# Mutations in a nanobody designed against RidA

The target is the enamine deaminase RidA (YjgF/YER057c/UK114 family) from Bacteroidota.

Target sequence: MERITVLAIVLLTIANLRAQEKTEKNMERKEINPWTWQDERHYAQAIEVKNPERTLYISGQTAIDANGISSTADFKSQLLLSIANLEEVLVKAGYKNTDITRITLYTTSFDELGQNFGTIQEWIVSNNIRTAITVVEVSKLFETTVVELEATAAK

Starting nanobody, numbered sequentially along the chain: QVQLQESGGGLVQAGGSLRLSCAASGTIVSKYDMGWYRQAPGKQREWVAGILIGGSTKYADFVKGRFTISRDNAKNTVFLQMNSLKPEDTAVYYCNRMPLLFEKELDPWGKGTQVTVSS

Computed backbone of the complex, before any changes:
């Protein structure tokens, strides 16, 4: 009885330590860049995530307010609101900006985006976001919106 | 039209420091993301550091922690403080605005400033 009880306690302790160690060591994020030319543009060619505990797939965030009203403001104002909406989703889900692994940016105008892309790059750099990025020009977005941010996060 | 003049290079021993300057004319450095680049003989020019319009800074992995980029808008000048220099930092250093999104054309490159780090 004593030998069985001691062995069971030791085995449970070892299992708990290994489970804790595995949890602390299993999730990894790795930036994969075969080249360096993209470094000045502040994105990665790929983000590898191994063994995340949680993954968040975020619907495209546009310049739509909390009441569902699409903005008619200028491009920069819409971009800032879209970022704010993305961050609100992250916060509600219990994620941080640094958990973002992929961003897809849709716009109705590359010219307008080009004039305002510094806003998105400043957001990425100041929040230490290490992410893959895709940027696409599309014919239309929902209603009056001109920019949309789709993201994936993992932690 | 746009002229970028780099200065402050020289010969320095490993572990030493240099401060590079980039004086601009025909453009306003506070209106663009500004970067430092370098080119060693036989190699492609590579990005070193950047300072964004909003003031955030970012560095290539090979210089992070050793170099500091800054900007003096009143003097229309960008700086690169280089500490703990290594022989592999030997290159001609250039400044320019950094490309945005699909932008492919930068301003005409200046002559650069030679940095030579002896071991």
């Amino acid at each position: 009885m004593e030998r069985i009880t001691v062995l069971a306690i030791v085995l449970l302790t070892i299992a708990n330590l290994r489970a804790q160690e595995k949890t602390e060591k299993n999730m990894e994020r790795k930036e994969i860049n075969p080249w360096t030319w993209q470094d000045e543009r502040h994105y990665a060619q790929a983000i590898e995530v191994k063994n995340p505990e949680r993954t968040l797939y975020i619907s495209g965030q546009t310049a739509i307010d909390a009441n569902g009203i699409s903005s008619t403001a200028d491009f920069k104002s819409q971009l800032l609101l879209s970022i704010a909406n993305l961050e609100e989703v992250l916060v509600k889900a219990g994620y941080k900006n640094t958990d973002i692994t992929r961003i897809t940016l849709y716009t109705t105008s590359f010219d307008e985006l080009g004039q305002n892309f510094g806003t998105i790059q400043e957001w990425i750099v100041s929040n230490n976001i290490r992410t893959a990025i895709t940027v696409v020009e599309v014919s239309k977005l929902f209603e009056t919106t001109v920019v949309e941010l789709e993201a994936t996060a993992a932690k | 039209q746009v002229q970028l003049q780099e200065s402050g290079g020289g010969l320095v021993q490993a572990g030493g420091s240099l401060r590079l300057s980039c004086a601009a004319s025909g453009t306003i450095v506070s209106k663009y993301d500004m970067g430092w680049y370098r080119q060693a003989p036989g190699k492609q020019r590579e990005w070193v550091a950047g300072i964004l319009i909003g003031g955030s800074t970012k560095y290539a992995d090979f210089v992070k922690g050793r170099f500091t980029i800054s900007r003096d808008n009143a003097k229309n000048t960008v700086f690169l403080q280089m500490n703990s220099l290594k022989p592999e930092d030997t290159a001609v250093y250039y400044c320019n605005r950094m490309p945005l999104l699909f932008e492919k054309e930068l301003d005409p490159w200046g002559k650069g400033t030679q940095v030579t780090v002896s071991s």

All structures and outcomes described here are computed, and none has been confirmed by experiment.

1. Mutating lysine 58 to threonine in CDR2 and leucine 106 to lysine in CDR3 is predicted to boost binding. The starting nanobody has no reliable placement on the target, whereas this variant settles with Thr58 against the target's His42. Lys106 makes no consistent contact. A short side chain may fit beside the histidine more easily than a long, charged one, but the two effects cannot be separated. The pair is carried forward in the working design.

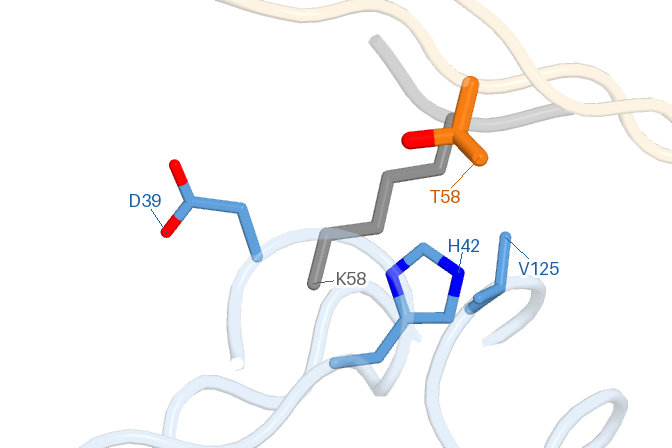
Lysine 58 to threonine near the target's Asp39, His42 and Val125, with the old side chain gray, the new one orange and target residues blue. Only one of the repeated predictions is pictured each time, with dashes for its possible hydrogen bonds; the text counts only contacts that most of the models share.

2. Changing leucine 100 to lysine and phenylalanine 102 to proline, both in CDR3, is computed to be unfavorable. In the working design, Leu100 lies against the target's Phe117 and forms a backbone hydrogen bond to its Arg41, while Phe102 touches the target's Trp37 and Tyr43. The variant cannot be placed with confidence. Losing an aromatic ring, constraining the loop and adding positive charge near Arg41 could each contribute. The pair is dropped.

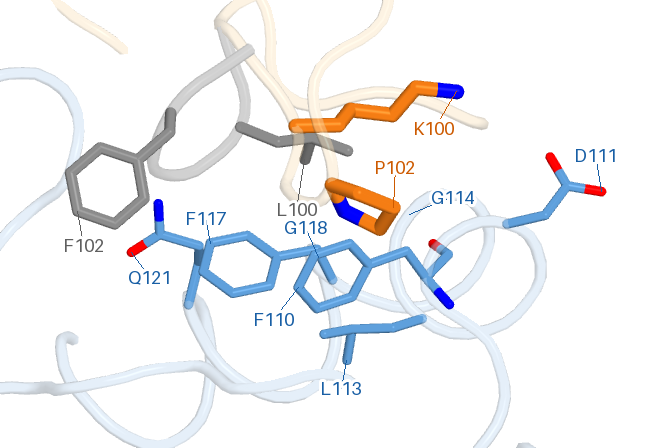
Leucine 100 to lysine and phenylalanine 102 to proline, with the target's Phe110, Leu113, Phe117 and Gln121.

3. Glycine 54 to tyrosine, in CDR2, leaves predicted binding about the same. The glycine only grazes the target's Glu122, whereas the tyrosine rests against Gly118 and Glu122 and hydrogen-bonds to Lys76 of the target. These added contacts bring no evident gain, and Gly54 stays.

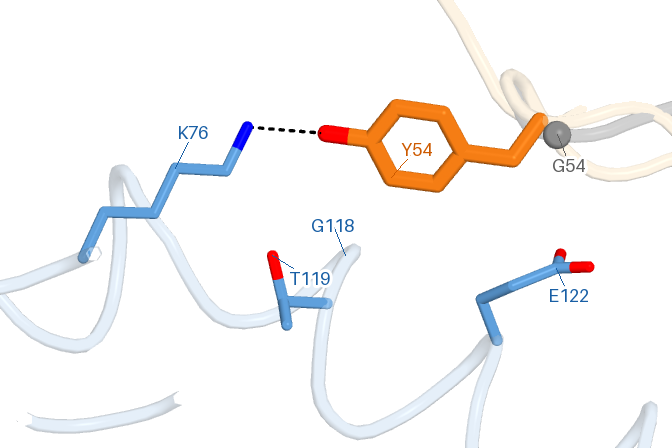
Glycine 54 to tyrosine beside the target's Lys76, Gly118 and Glu122.

4. Phenylalanine 102 to tryptophan is computed to be roughly neutral. The larger ring leaves the target's Trp37 and Tyr43 for its Leu113, Gly114 and Phe117. Exchanging one largely nonpolar surface for another appears to be an even trade, and the working design keeps phenylalanine.

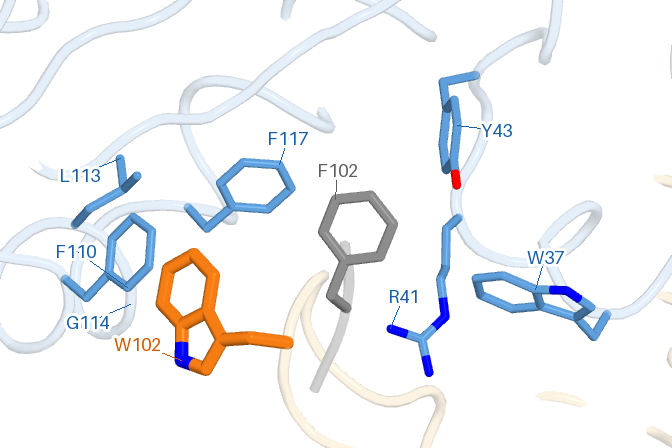
Phenylalanine 102 to tryptophan among the target's Trp37, Tyr43, Leu113, Gly114 and Phe117.

5. With threonine 58 mutated to asparagine, little change in affinity is expected. Asn58 preserves the contact with the target's His42, adds a hydrogen bond to it and reaches Val125. Elsewhere, the nanobody's Ser56 meets the target's Val125, and its Phe102 meets the target's Phe110. Either small polar residue seems to suit position 58, and threonine is retained.

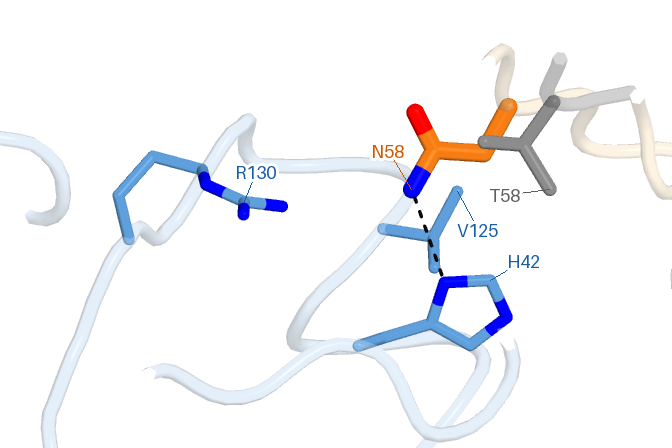
Threonine 58 to asparagine, with the target's His42, Val125 and Arg130.

6. Leucine 100 to isoleucine, combined with phenylalanine 102 to tyrosine, ranks far lower than the working design. No dependable complex emerges to replace the one in which Leu100 meets the target's Arg41 and Phe117, and Phe102 its Trp37 and Tyr43. Although both mutations look conservative, one places a branch next to the backbone and the other adds a polar hydroxyl, and either might disturb the loop's fit. Both are discarded.

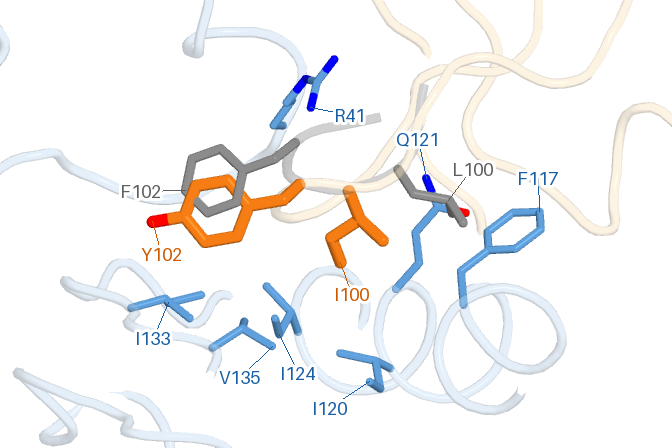
Leucine 100 to isoleucine and phenylalanine 102 to tyrosine near the target's Arg41, Phe117, Ile133 and Val135.

7. Mutating methionine 98 to histidine and glutamate 103 to tryptophan in CDR3 is predicted to diminish binding sharply. Beforehand, Met98 just brushes the target's Glu40 and His42, and Glu103 forms a backbone hydrogen bond to its Arg41. Afterwards the nanobody's position is uncertain. Two rigid rings may crowd the loop, and a negative charge near the arginine is lost, but the cause is unresolved. Neither mutation is kept.

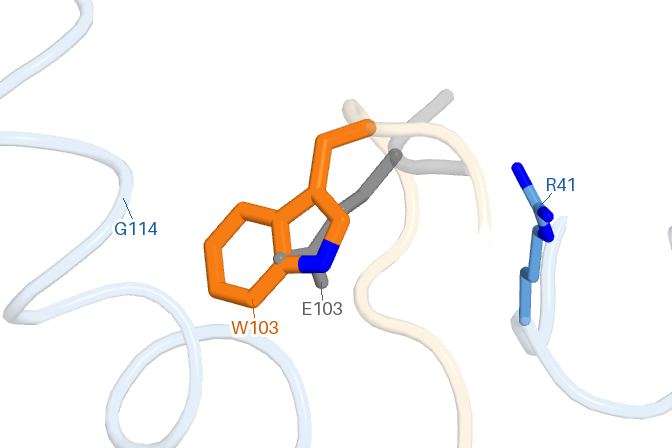
Glutamate 103 to tryptophan near the target's Arg41 and Gly114, with the variant superimposed on the earlier design's pose.

8. Leucine 101 to valine in CDR3, together with phenylalanine 102 to tryptophan, is expected to reduce affinity. Val101 keeps the leucine's backbone hydrogen bond to the target's Arg41 and its contact with Phe117, but no longer reaches Tyr43 or Val135. Trp102 sits much as in step 4, now also touching the target's Val135, which leaves position 101 with less to hold, and the nanobody's Thr58 picks up the target's Val125. Because tryptophan alone is neutral in this same design, the shorter side chain at 101 is the likelier cause. The pair is set aside.

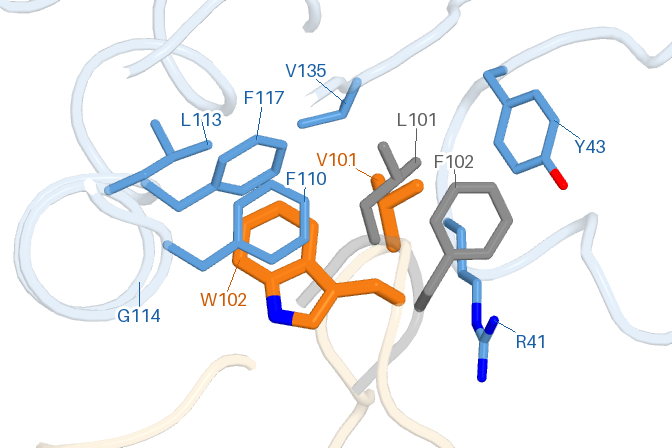
Leucine 101 to valine and phenylalanine 102 to tryptophan, with the target's Arg41, Tyr43, Phe117 and Val135.

9. The variant with leucine 101 to tyrosine and phenylalanine 102 to tyrosine ranks lower. It has no well-defined binding mode, so the new contacts are unknown. Leu101 normally nestles among the target's Tyr43, Phe117 and Val135, where a bulky ring with a hydroxyl may fit poorly. Tyr102, shared with step 6, could equally be responsible. The working design is unchanged.

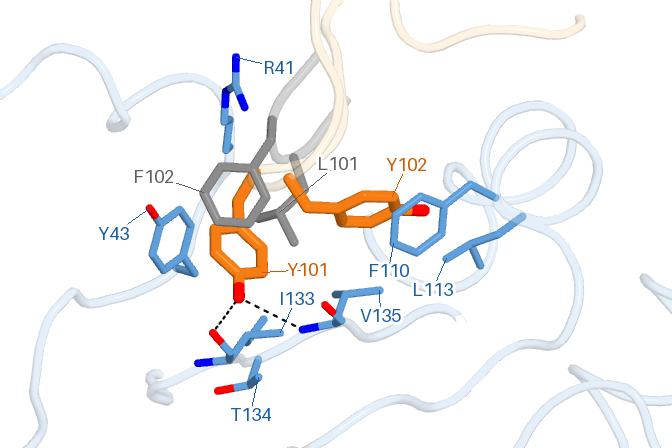
Leucine 101 to tyrosine and phenylalanine 102 to tyrosine near the target's Arg41, Tyr43, Phe110 and Val135.

10. Glycine 54 to histidine with leucine 100 to glutamine has no appreciable effect on predicted binding. His54 leans on the target's Glu122, and Gln100 reproduces both the backbone hydrogen bond to the target's Arg41 and the contact with its Phe117. The nanobody's Phe102 also gains the target's Phe110 and Val135. Position 100 therefore seems not to need a hydrophobic side chain. The mutations are not adopted.

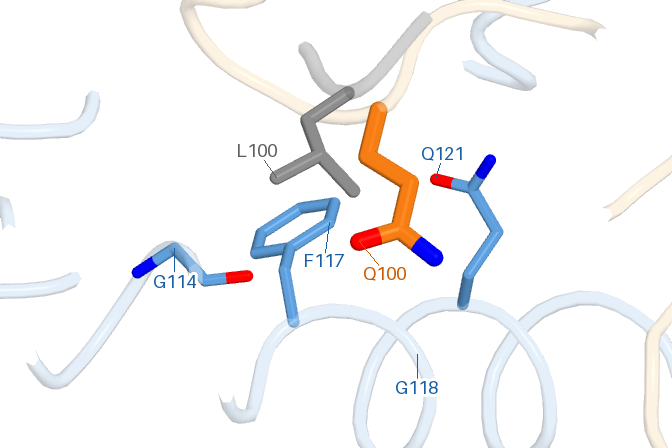
Leucine 100 to glutamine beside the target's Gly114, Phe117, Gly118 and Gln121.

11. Proline 99 to leucine, in CDR3, is expected to enhance affinity. Proline touches the target's Glu40 and Arg41, while leucine keeps the Arg41 contact and forms a backbone hydrogen bond to Glu40. Unlike proline, leucine has a backbone NH to donate and lets the chain adopt more conformations, which plausibly explains the gain. Leu99 joins the working design.

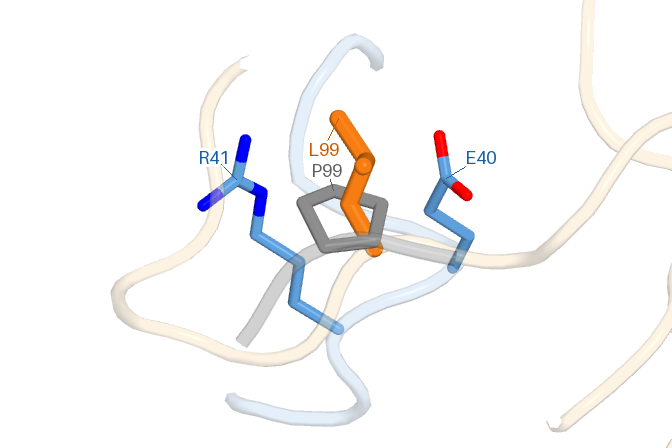
Proline 99 to leucine, with the target's Glu40 and Arg41.

12. Methionine 98 to phenylalanine, paired with phenylalanine 102 to tryptophan, is computed to be strongly unfavorable. Phe98 keeps the methionine's contact with the target's Glu40 and adds His42. In the current working design, Phe102 occupies a hydrophobic pocket formed by the target's Phe110, Leu113, Gly114, Phe117 and Val135, and tryptophan gives up Phe110 and Val135. The larger ring may seat less well here despite its neutrality in step 4, or Phe98 may crowd the loop. Both are rejected.

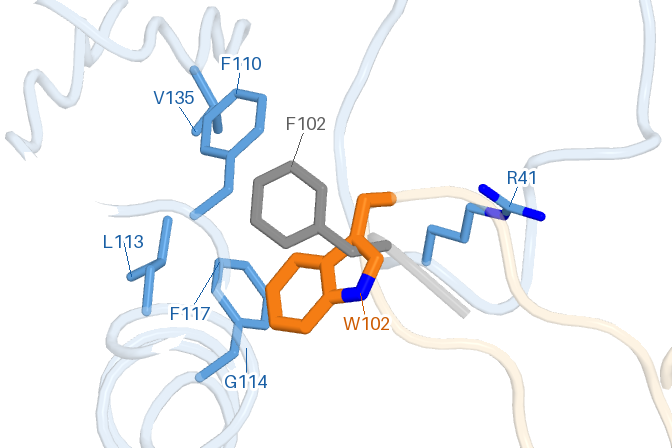
Phenylalanine 102 to tryptophan among the target's Phe110, Leu113, Gly114, Phe117 and Val135.

13. On its own, phenylalanine 102 to valine is predicted to diminish binding greatly. Valine makes no lasting contact with the pocket, and the whole nanobody shifts. Leu99 loses its hydrogen bond to the target's Glu40 and its contact with Arg41, and Leu100 loses its hydrogen bond to that arginine. A new backbone hydrogen bond from the nanobody's Gly54 to the target's Glu122 does not compensate. The phenyl ring apparently anchors the loop, and it stays.

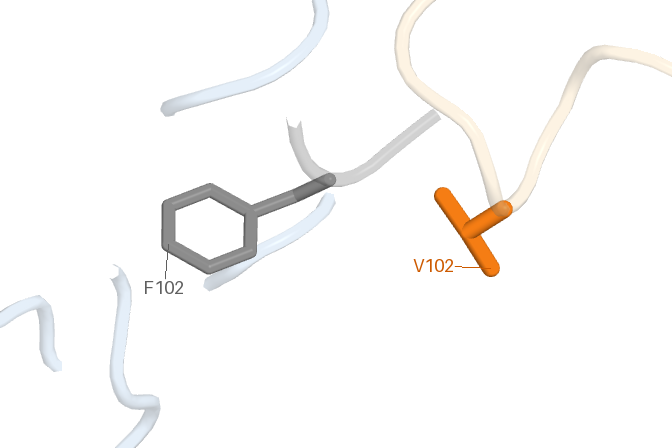
Phenylalanine 102 to valine, with the earlier nanobody superimposed on the new pose and no target residue close enough to draw.

14. A large drop in affinity is expected from methionine 98 to asparagine with lysine 106 to valine. Both original residues engage the target's Glu40 in the working design, Met98 by packing and Lys106 now through a salt bridge. The variant yields no trustworthy placement. Valine cannot pair with a carboxylate and asparagine offers less nonpolar surface, so either mutation could loosen the hold on Glu40. The pair is not retained.

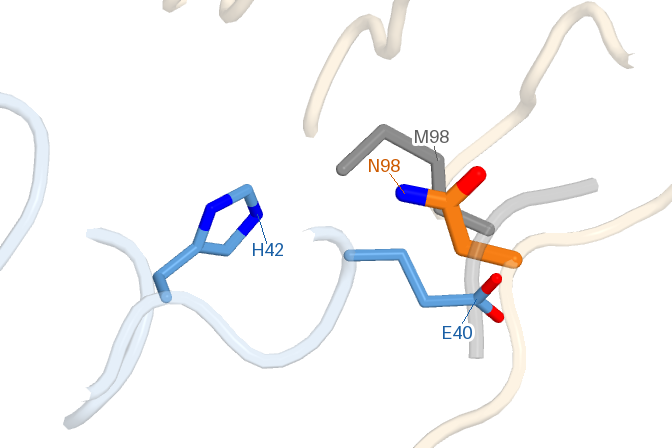
Methionine 98 to asparagine near the target's Glu40 and His42.

15. Leucine 100 to aspartate with leucine 101 to isoleucine is computed to be favorable. Asp100 maintains the backbone hydrogen bond to the target's Arg41 and the contact with Phe117, but lets go of Gln121. Ile101 still touches the target's Tyr43 and Phe117, exchanges Val135 for Ile133 and loses its own backbone bond to Arg41. The nanobody's Met98 now lies against the target's His42. The contacts do not clearly explain the gain, although a negative charge near Arg41 or a better shape at 101 might. Both mutations enter the working design.

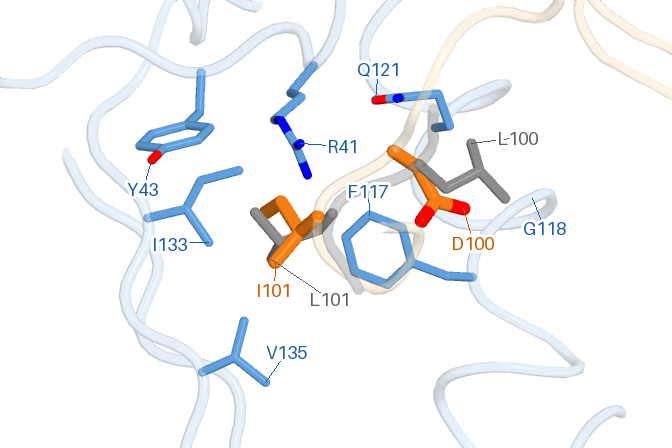
Leucine 100 to aspartate and leucine 101 to isoleucine, with the target's Arg41, Tyr43, Phe117, Ile133 and Val135.

16. Phenylalanine 102 to tyrosine, as a single mutation, ranks much lower. The ring remains against the target's Phe110, Leu113, Gly114 and Phe117 but loses Val135. Further away, the nanobody's Thr58 loses a hydrogen bond to the target's His42, framework Asp61 loses a salt bridge to the target's Arg130, and Leu99 no longer rests on the target's Glu40. The hydroxyl is probably hard to accommodate in a nonpolar pocket, consistent with steps 6 and 9. Phe102 is kept.

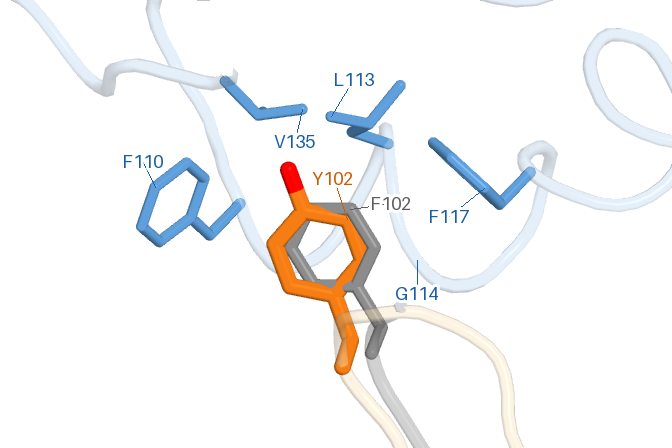
Phenylalanine 102 to tyrosine among the target's Phe110, Leu113, Gly114, Phe117 and Val135.

The best design overall comes from step 15 and carries Thr58, Leu99, Asp100, Ile101 and Lys106. It ranks far higher than the starting nanobody, and its interface is predicted with confidence.

Final sequence: QVQLQESGGGLVQAGGSLRLSCAASGTIVSKYDMGWYRQAPGKQREWVAGILIGGSTTYADFVKGRFTISRDNAKNTVFLQMNSLKPEDTAVYYCNRMLDIFEKEKDPWGKGTQVTVSS

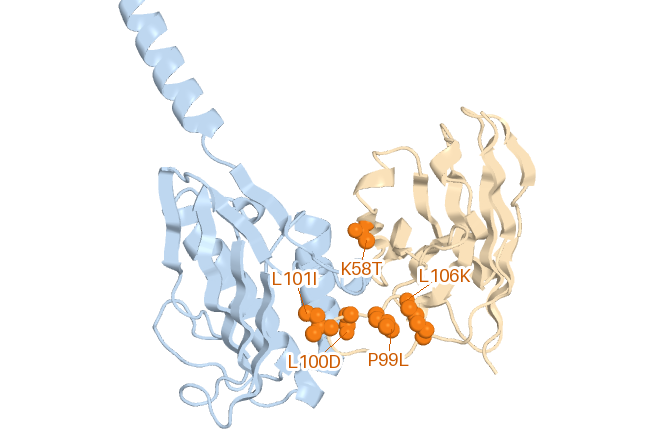
The final complex, with the target pale blue, the nanobody pale orange and the side chains that differ from the start as orange spheres.

The predictions favor a binder whose CDR3 covers the target's hydrophobic surface around Phe117 while hydrogen-bonding to its Glu40 and Arg41. Phenylalanine is preferred at nanobody position 102, where it fills the pocket between the target's Phe110, Leu113, Gly114, Phe117 and Val135. Position 101 suits isoleucine or leucine. Backbone groups at 99, 100 and 103 supply the hydrogen bonds, with leucine preferred to proline at 99 and room for a polar or acidic side chain at 100.

Around this core, the modelled complex holds the target's Glu40 with Lys106 and framework Tyr37 and Trp47, and pairs the target's Arg130 with Asp61. Met98 and a small polar residue at 58 meet the target's His42, while the nanobody's Leu52 and Ser56 engage the helix bearing Glu122. Larger side chains at 54 offer no computed benefit.

The predictions argue most clearly against valine or tyrosine at 102, and tryptophan there is at best neutral. They also discourage valine or tyrosine at 101, lysine or isoleucine at 100, proline at 102, and the tested replacements of Met98, Glu103 and Lys106, although each of these appears only alongside another mutation.